Reshaping a nanobody against a fungal crystallin-like domain

The target, a Streptomyces killer toxin-like beta/gamma crystallin domain-containing protein from Sordariomycetes, has this sequence: MVRITAASVLAVAATYLQSVSAIKEIDLFSCFGDTQVGINKYFSLGTRAPTDSRVIFRCWADAGETNIDVGNVVTYNSGNNAGFLEYEPGDGWLYRHNFGKNVWNNTRNGKGWGAVVKIHIN

The starting binder is a 124-residue nanobody: QVQLVESGGGLVQAGGSLRLSCAASGRTDSIVAMGWFRQAPGKEREFVAAISPFIGKIYYADSVKGRFTISRDNAKNTVYLQMNSLKPEDTAVYYCAAEDISDIGWDLTINKYWGQGTQVTVSS

Structure prediction before any mutation:
Amino acid sequence: MVRITAASVLAVAATYLQSVSAIKEIDLFSCFGDTQVGINKYFSLGTRAPTDSRVIFRCWADAGETNIDVGNVVTYNSGNNAGFLEYEPGDGWLYRHNFGKNVWNNTRNGKGWGAVVKIHIN
Amino acid sequence: QVQLVESGGGLVQAGGSLRLSCAASGRTDSIVAMGWFRQAPGKEREFVAAISPFIGKIYYADSVKGRFTISRDNAKNTVYLQMNSLKPEDTAVYYCAAEDISDIGWDLTINKYWGQGTQVTVSS
């Protein structure tokens, strides 16, 4: 049995408070700025519905972690961020994919990501 | 390839309302977002509101939340900005913007289009 002192309790509470995320979803104009390609500041997911030929992006700003429910993900861009995403490609399993900065249009070798259920930006 | 025409600007007293319209024409089938920006004299252009209709997402700048409402008419490729409780600091040229994204062989290209702008002036 691990003894927890008052200092240990405060440290755990501070750790939980530090997990509060600033991460937020932002509009596409802010997401891509003036770039003509997806090399930008922000993390983004590109989705494509089975009946639609276009890719629709959703973007997130700031560090943190958030649970999401974004299906039909075909690609992501990391912008100037490192972190991870968790995804369900449709085989019944949940996976974690780590990424570094400046990843552009990672399609998981054309297979897509299925549903992305969590993102974490360092 | 996309033309945007704004309308609805004008002079209004503080506390009043205006409704801006932006009609898109041309190759509008690839547009994934439409929105509004504004630029006051001597300031940088700033984001106001945007709509991404295919995912049902609407975004507002903090300075306009609760006062401005963006909406879209799919049948007419038109977006609106209803501006209520107007303040002198809302005085600016308001620009409509549209964004398309093309996917050609895994190469994504992002294009932005801008209208000519419409003046909104809020007197104190």

The target's site includes helical Leu28, Phe29 and Phe32, strand residues Ile56, Phe57 and Arg58, and loops bearing Glu25, Asp27, Arg48, Val55 and Trp104. Numbering runs sequentially along each chain and follows no antibody scheme. Every structure and verdict on binding here comes from computation, with no experiment behind it. Each round makes substitutions in the binder and is compared with the reference, the best design so far.

Problem 1. What happens with Y59D/I101E, in CDR2 and CDR3?

Solution. The pair is predicted to be strongly deleterious. In the reference, binder Tyr59 hydrogen-bonds to target Glu25 and lies along Ile26 and Asp27, while binder Ile101 meets target Phe32 and Phe57. The variant has no reliable pose. One new carboxylate would face acids and the other aromatic rings, so either could be responsible.

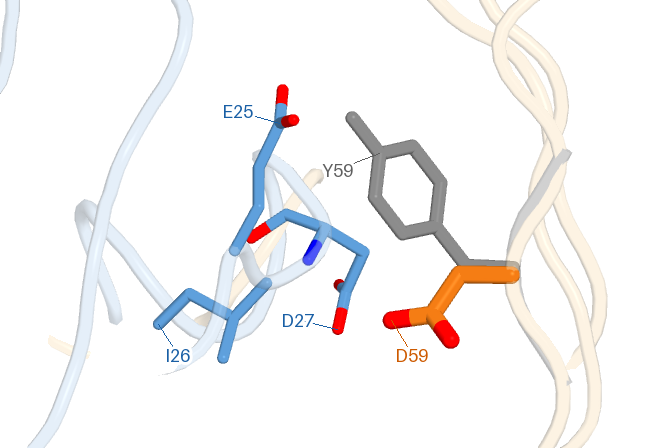
Y59D overlaid on the reference pose near target Glu25, Ile26 and Asp27, with the old side chain gray, the new one orange and target residues blue. Throughout, dashed lines are the polar contacts of just the one model drawn; only those that persist from model to model count as bonds in the text.

Problem 2. How does G35Y/K112V, in CDR1 and CDR3, fare?

Solution. It is predicted to be severely deleterious, and the binder cannot be placed with confidence. Binder Gly35 grazes target Phe29, and binder Lys112 rests on that ring while hydrogen-bonding to the target's Gly33 backbone. Tyrosine may crowd Phe29, and valine cannot make the bond, but the two effects are not separated.

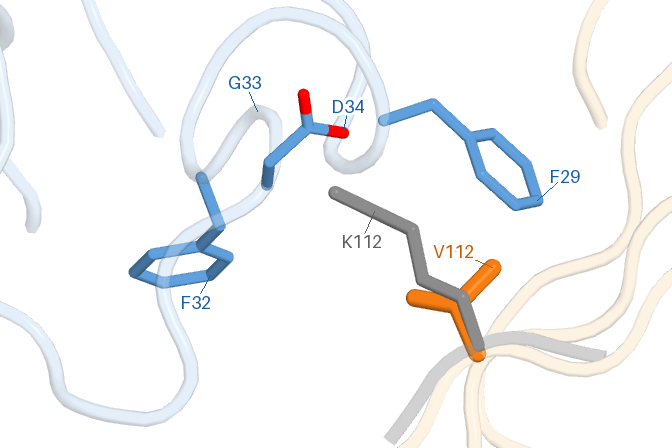
K112V overlaid on the reference pose, with target Phe29, Phe32 and Gly33.

Problem 3. What comes of A33W/E99M, in CDR1 and CDR3?

Solution. This combination is predicted to be deleterious. Binder Ala33 and Glu99 both contact target Leu28 and Phe29, whereas the variant's placement is uncertain. Methionine should suit such nonpolar neighbors, so the bulky tryptophan is the likelier culprit, though this round cannot establish that.

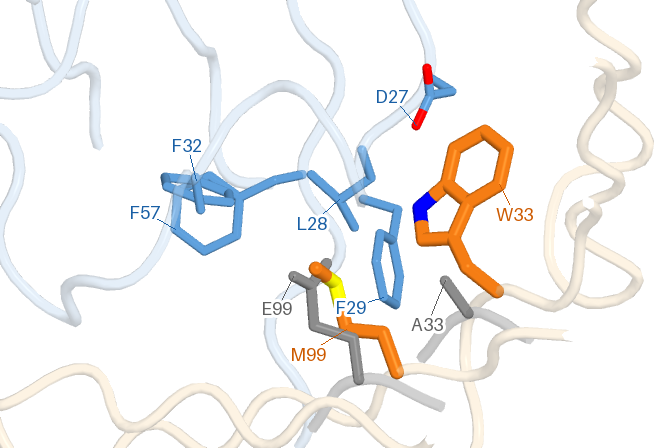
A33W/E99M with target Leu28, Phe29 and Phe32.

Problem 4. What does V32W do in CDR1?

Solution. Alone, it is predicted to be strongly deleterious. Binder Val32 sits against target Ile56, and with tryptophan no dependable pose emerges. Both side chains are hydrophobic, which suggests that the indole is too large for the space.

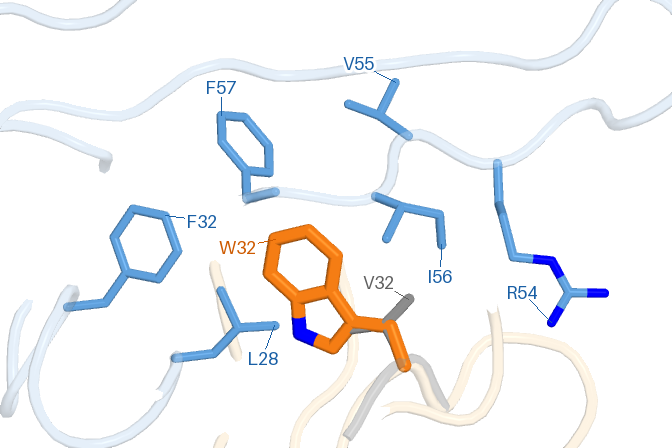
V32W overlaid on the reference pose, with target Leu28, Arg54 and Ile56.

Problem 5. And A97L, at the base of CDR3?

Solution. A large deleterious effect is predicted. The methyl of binder Ala97 touches target Phe29, and the leucine variant lacks a trustworthy pose. Three extra carbons probably take up room that the target's ring needs. The starting design is still the reference.

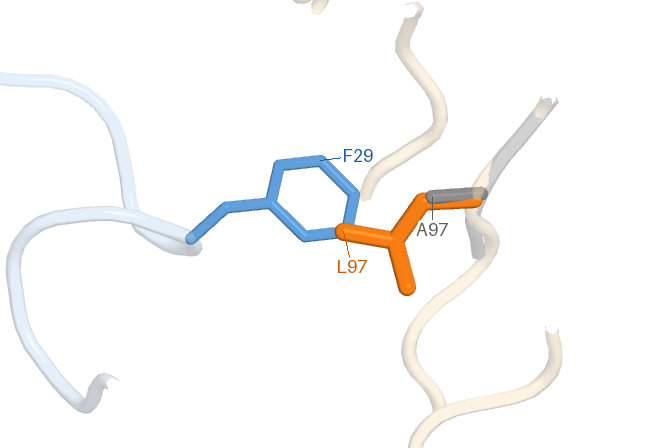
A97L overlaid on the reference pose beside target Phe29.

Problem 6. What is the effect of E99M by itself?

Solution. It is predicted to be beneficial and enters the reference. Binder Met99 keeps glutamate's contacts with target Leu28 and Phe29 and adds Phe32, while binder Ala50 gains a contact with target Asp27. A flexible, uncharged chain plausibly fits this hydrophobic patch without the cost of burying a carboxylate. This also points to A33W as the trouble in round 3.

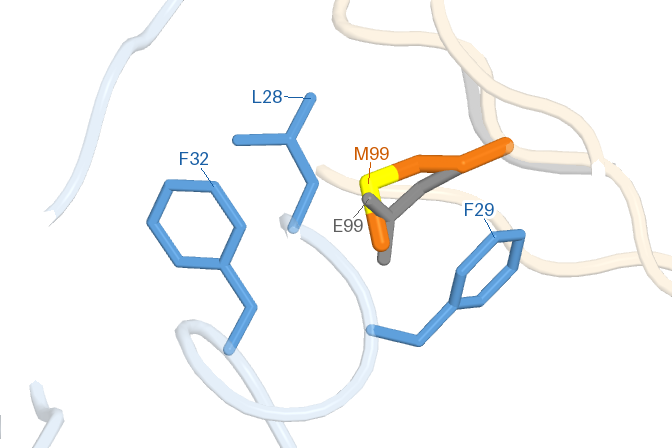
E99M with target Leu28, Phe29 and Phe32.

Problem 7. How does I31V, in CDR1, compare?

Solution. The substitution is predicted to be neutral and is not kept. Neither isoleucine nor valine here makes a lasting contact with the target, so removing one carbon presumably leaves the interface undisturbed.

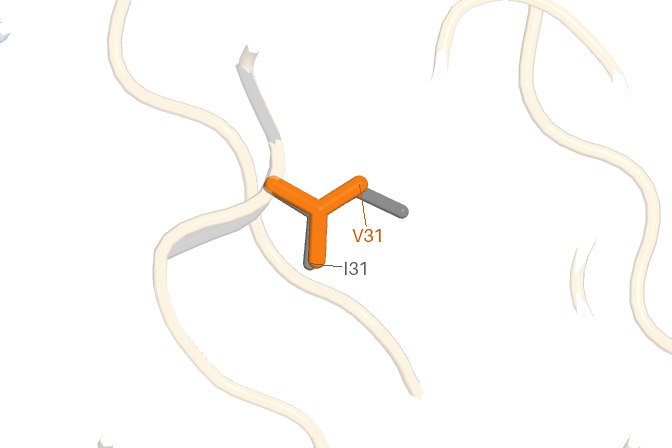
I31V, with no target residue near enough to be drawn.

Problem 8. What follows from W106D/L108Y, both in CDR3?

Solution. The prediction is neutral, so the reference stands. Binder Asp106 keeps a backbone hydrogen bond to target Asn105 but gives up tryptophan's packing against Arg48, Val55, Val74 and Thr75. Binder Tyr108 adds target Val55 and Thr75 to leucine's contacts with Phe57, Trp104 and Asn105, and binder Asp107 gains a hydrogen bond to target Trp104. Gains and losses may cancel.

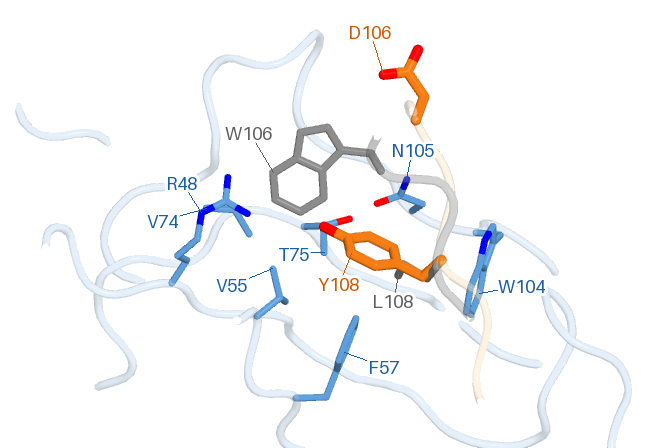
W106D/L108Y with target Val55, Phe57, Thr75, Trp104 and Asn105.

Problem 9. What about D107G, in the same loop?

Solution. This is predicted to be neutral and is set aside. Binder Asp107 has no persistent target contact in the reference, and glycine only brushes target Trp104 and Asn105. Binder Ile110 picks up target Gln36 as binder Trp106 loses target Val74. The aspartate appears dispensable.

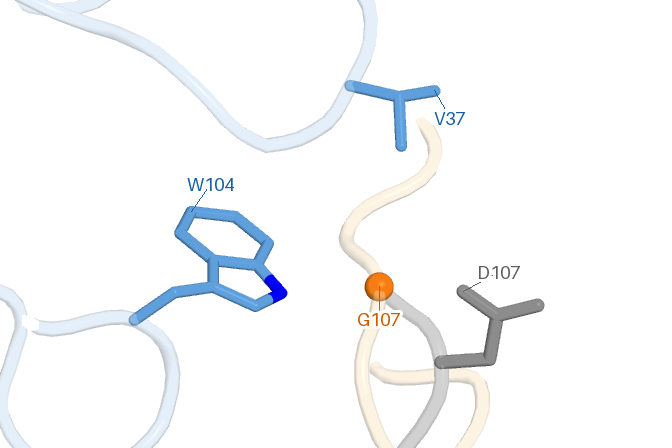
D107G with target Val37 and Trp104.

Problem 10. Where does W106T/K112N, within CDR3, leave the design?

Solution. About where it was: the pair is predicted to be neutral and is not adopted. Binder Thr106 merely skims target Asn105, without tryptophan's broad packing or backbone hydrogen bond. Binder Asn112 loses lysine's bond to target Gly33 and only grazes Phe29, and binder Ala50 leaves target Asp27. The contacts do not explain why so much loss costs so little.

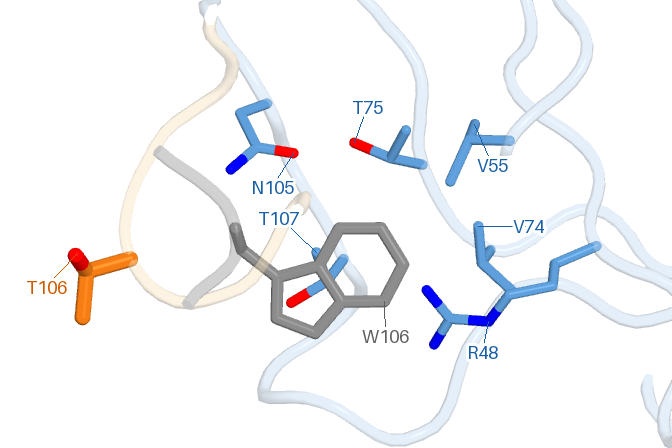
W106T with target Arg48, Val55, Val74, Thr75 and Asn105.

Problem 11. How does S30N/D103N, in CDR1 and CDR3, perform?

Solution. A neutral effect is predicted, and the reference is unchanged. Binder residue 30 lightly touches target Arg54 either way, and binder Asn103 rests on target Val55 as aspartate does. The starting design's salt bridge from Asp103 to target Arg48 is not seen in this reference, which may be why removing the charge matters little.

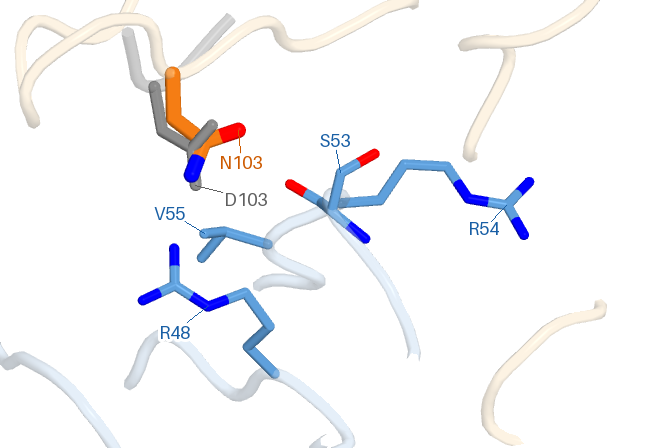
D103N with target Arg48, Arg54 and Val55.

Problem 12. What results from G35L/F54Y, in CDR1 and CDR2?

Solution. The two are predicted to be highly deleterious, with no convincing pose. Binder Gly35 lies at the edge of target Phe29, and binder Phe54 leans on target Arg54 and Ile56. Tyrosine adds only a hydroxyl, and both variants that enlarge Gly35 fare badly. Crowding there is a reasonable inference, although neither tests it alone.

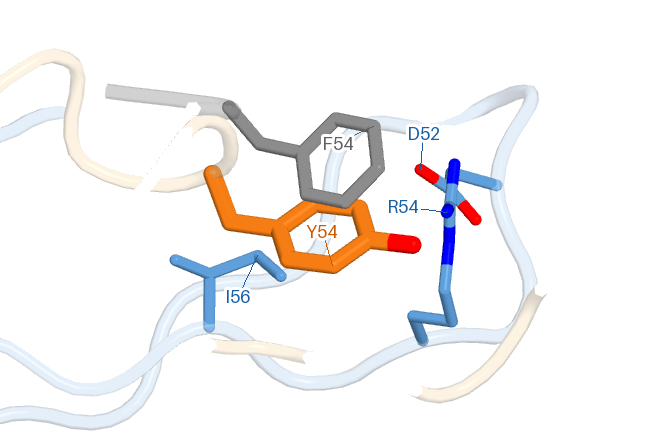
F54Y overlaid on the reference pose, with target Asp52, Arg54 and Ile56.

Problem 13. What does A33F/F54P do in those same two loops?

Solution. It is predicted to be strongly deleterious. Binder Phe33 adds target Asp27 to alanine's contacts with Leu28 and Phe29, and binder Pro54 still meets target Arg54 and Ile56. Target Phe29, however, loses binder Ala50 and gains binder Lys112 and Trp114. The new ring may displace Phe29, consistent with the A33W result, though proline could also distort CDR2.

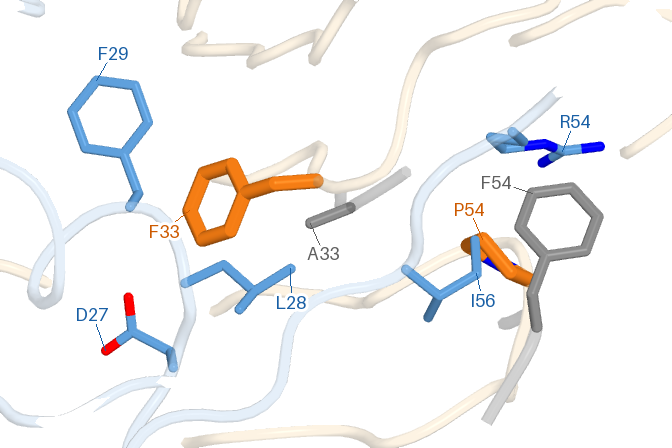
A33F/F54P with target Asp27, Leu28, Phe29, Arg54 and Ile56.

Problem 14. How does V32I/A97L, in CDR1 and CDR3, turn out?

Solution. The predicted effect is deleterious. Binder Ile32 retains valine's current partners, target Leu28 and Ile56, and binder Leu97 still meets target Phe29. Elsewhere, binder Ala33, Trp106 and Leu108 lose target Leu28, Val74 and Trp104, respectively. Added bulk may prop the surfaces apart, and round 5 makes leucine the stronger suspect.

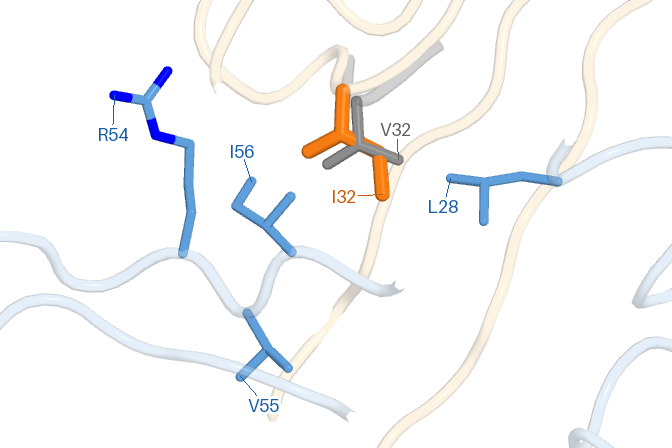
V32I with target Leu28, Arg54, Val55 and Ile56.

Problem 15. What is expected of L108F/K112I, both in CDR3?

Solution. The pair is predicted to be beneficial and joins E99M in the reference. Binder Phe108 keeps target Phe57 and Asn105 and trades Trp104 for Val55. Binder Ile112 exchanges lysine's hydrogen bond to target Gly33 for packing against Phe29. Both bring nonpolar surface to hydrophobic partners, a plausible gain that cannot be assigned to either alone.

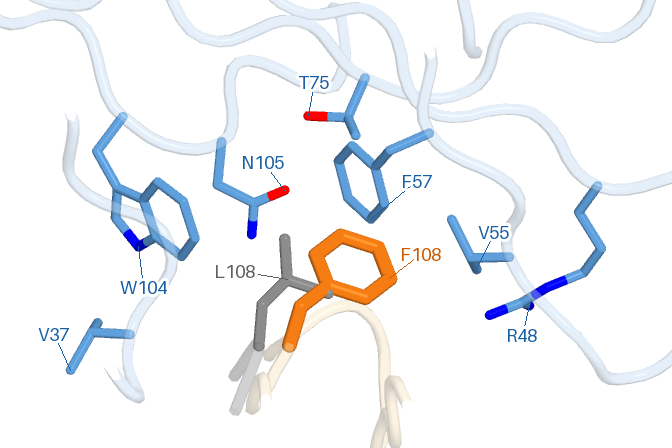
L108F with target Val55, Phe57, Trp104 and Asn105.

Problem 16. What happens with Y59M, in CDR2?

Solution. Methionine is predicted to be deleterious, so tyrosine stays. In this reference, binder Tyr59 contacts target Ile26 and Asp27, and Met59 keeps both and adds Glu25. These contacts do not account for the decline. A rigid ring with a hydroxyl may simply suit this acidic stretch better.

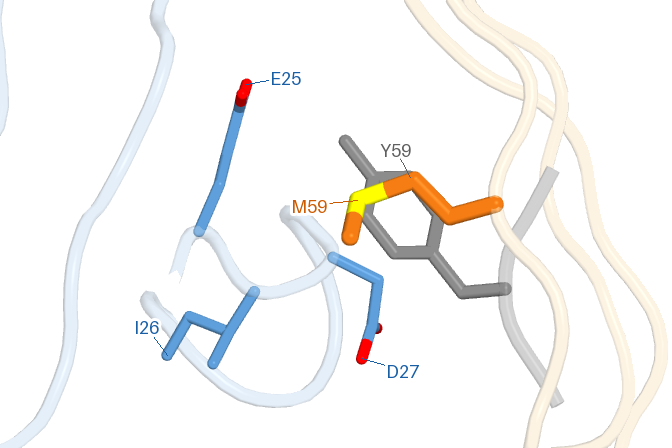
Y59M with target Glu25, Ile26 and Asp27.

Problem 17. How does G56P/D103E, in CDR2 and CDR3, compare?

Solution. Together they are predicted to be beneficial, and both are kept. Binder Pro56 brushes target Arg58, where glycine has no stable contact. Binder Glu103 forms a salt bridge with target Arg48, as Asp103 does in this reference. Binder Ile55 gains target Leu28, and binder Trp106 gains target Thr75 and Asn105. Binder Lys57 loses its salt bridge to target Glu25, but also its unfavorable closeness to target Arg58. Proline may stiffen CDR2 and glutamate's reach may let CDR3 settle, but neither is tested alone.

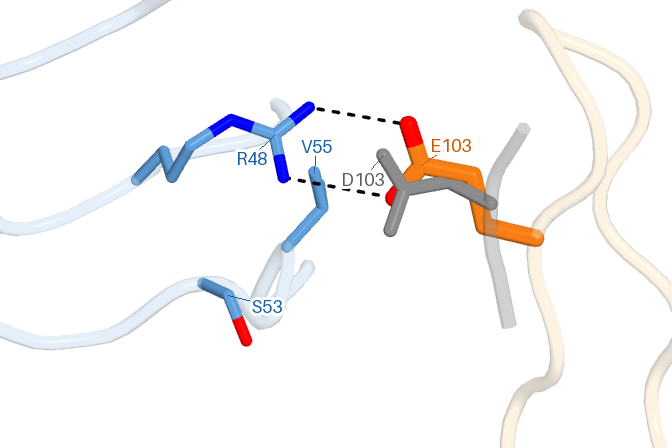
D103E with target Arg48, Ser53 and Val55.

The best design overall carries G56P/E99M/D103E/L108F/K112I. It has a confidently modelled interface and is predicted to bind far better than the start: QVQLVESGGGLVQAGGSLRLSCAASGRTDSIVAMGWFRQAPGKEREFVAAISPFIPKIYYADSVKGRFTISRDNAKNTVYLQMNSLKPEDTAVYYCAAMDISEIGWDFTINIYWGQGTQVTVSS

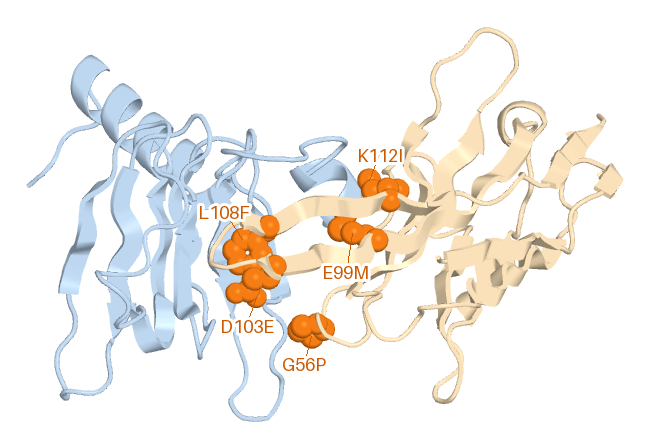
The final complex, with the target pale blue, the binder pale orange and side chains that differ from the start as orange spheres.

What does this target want? The predictions favor a close, nonpolar enclosure for its Phe29, built from binder Ala33, Phe37, Ala50, Ala97, Met99 and Ile112. Methionine at 99, which also reaches target Leu28 and Phe32, is the one gain traced to a single substitution. Binder Val32, Phe54 and Ile55 cover target Ile56, while binder Ile101 and Phe108 cover target Phe57.

At the polar edges, the predictions favor binder Tyr59 beside target Glu25 and are compatible with an acid at binder position 103 facing target Arg48. Pro56, Glu103, Phe108 and Ile112 are supported only as members of pairs. Binder positions 30, 31, 106 and 107 appear tolerant.

The main thing to avoid is added bulk at binder positions 32, 33, 35 and 97, with firm evidence for tryptophan at 32 and leucine at 97. Methionine at 59 is also disfavored, as is the pairing of acids at 59 and 101. The modelled complexes favor a binder that leaves room for the target's hydrophobic side chains and meets them with uncharged surface.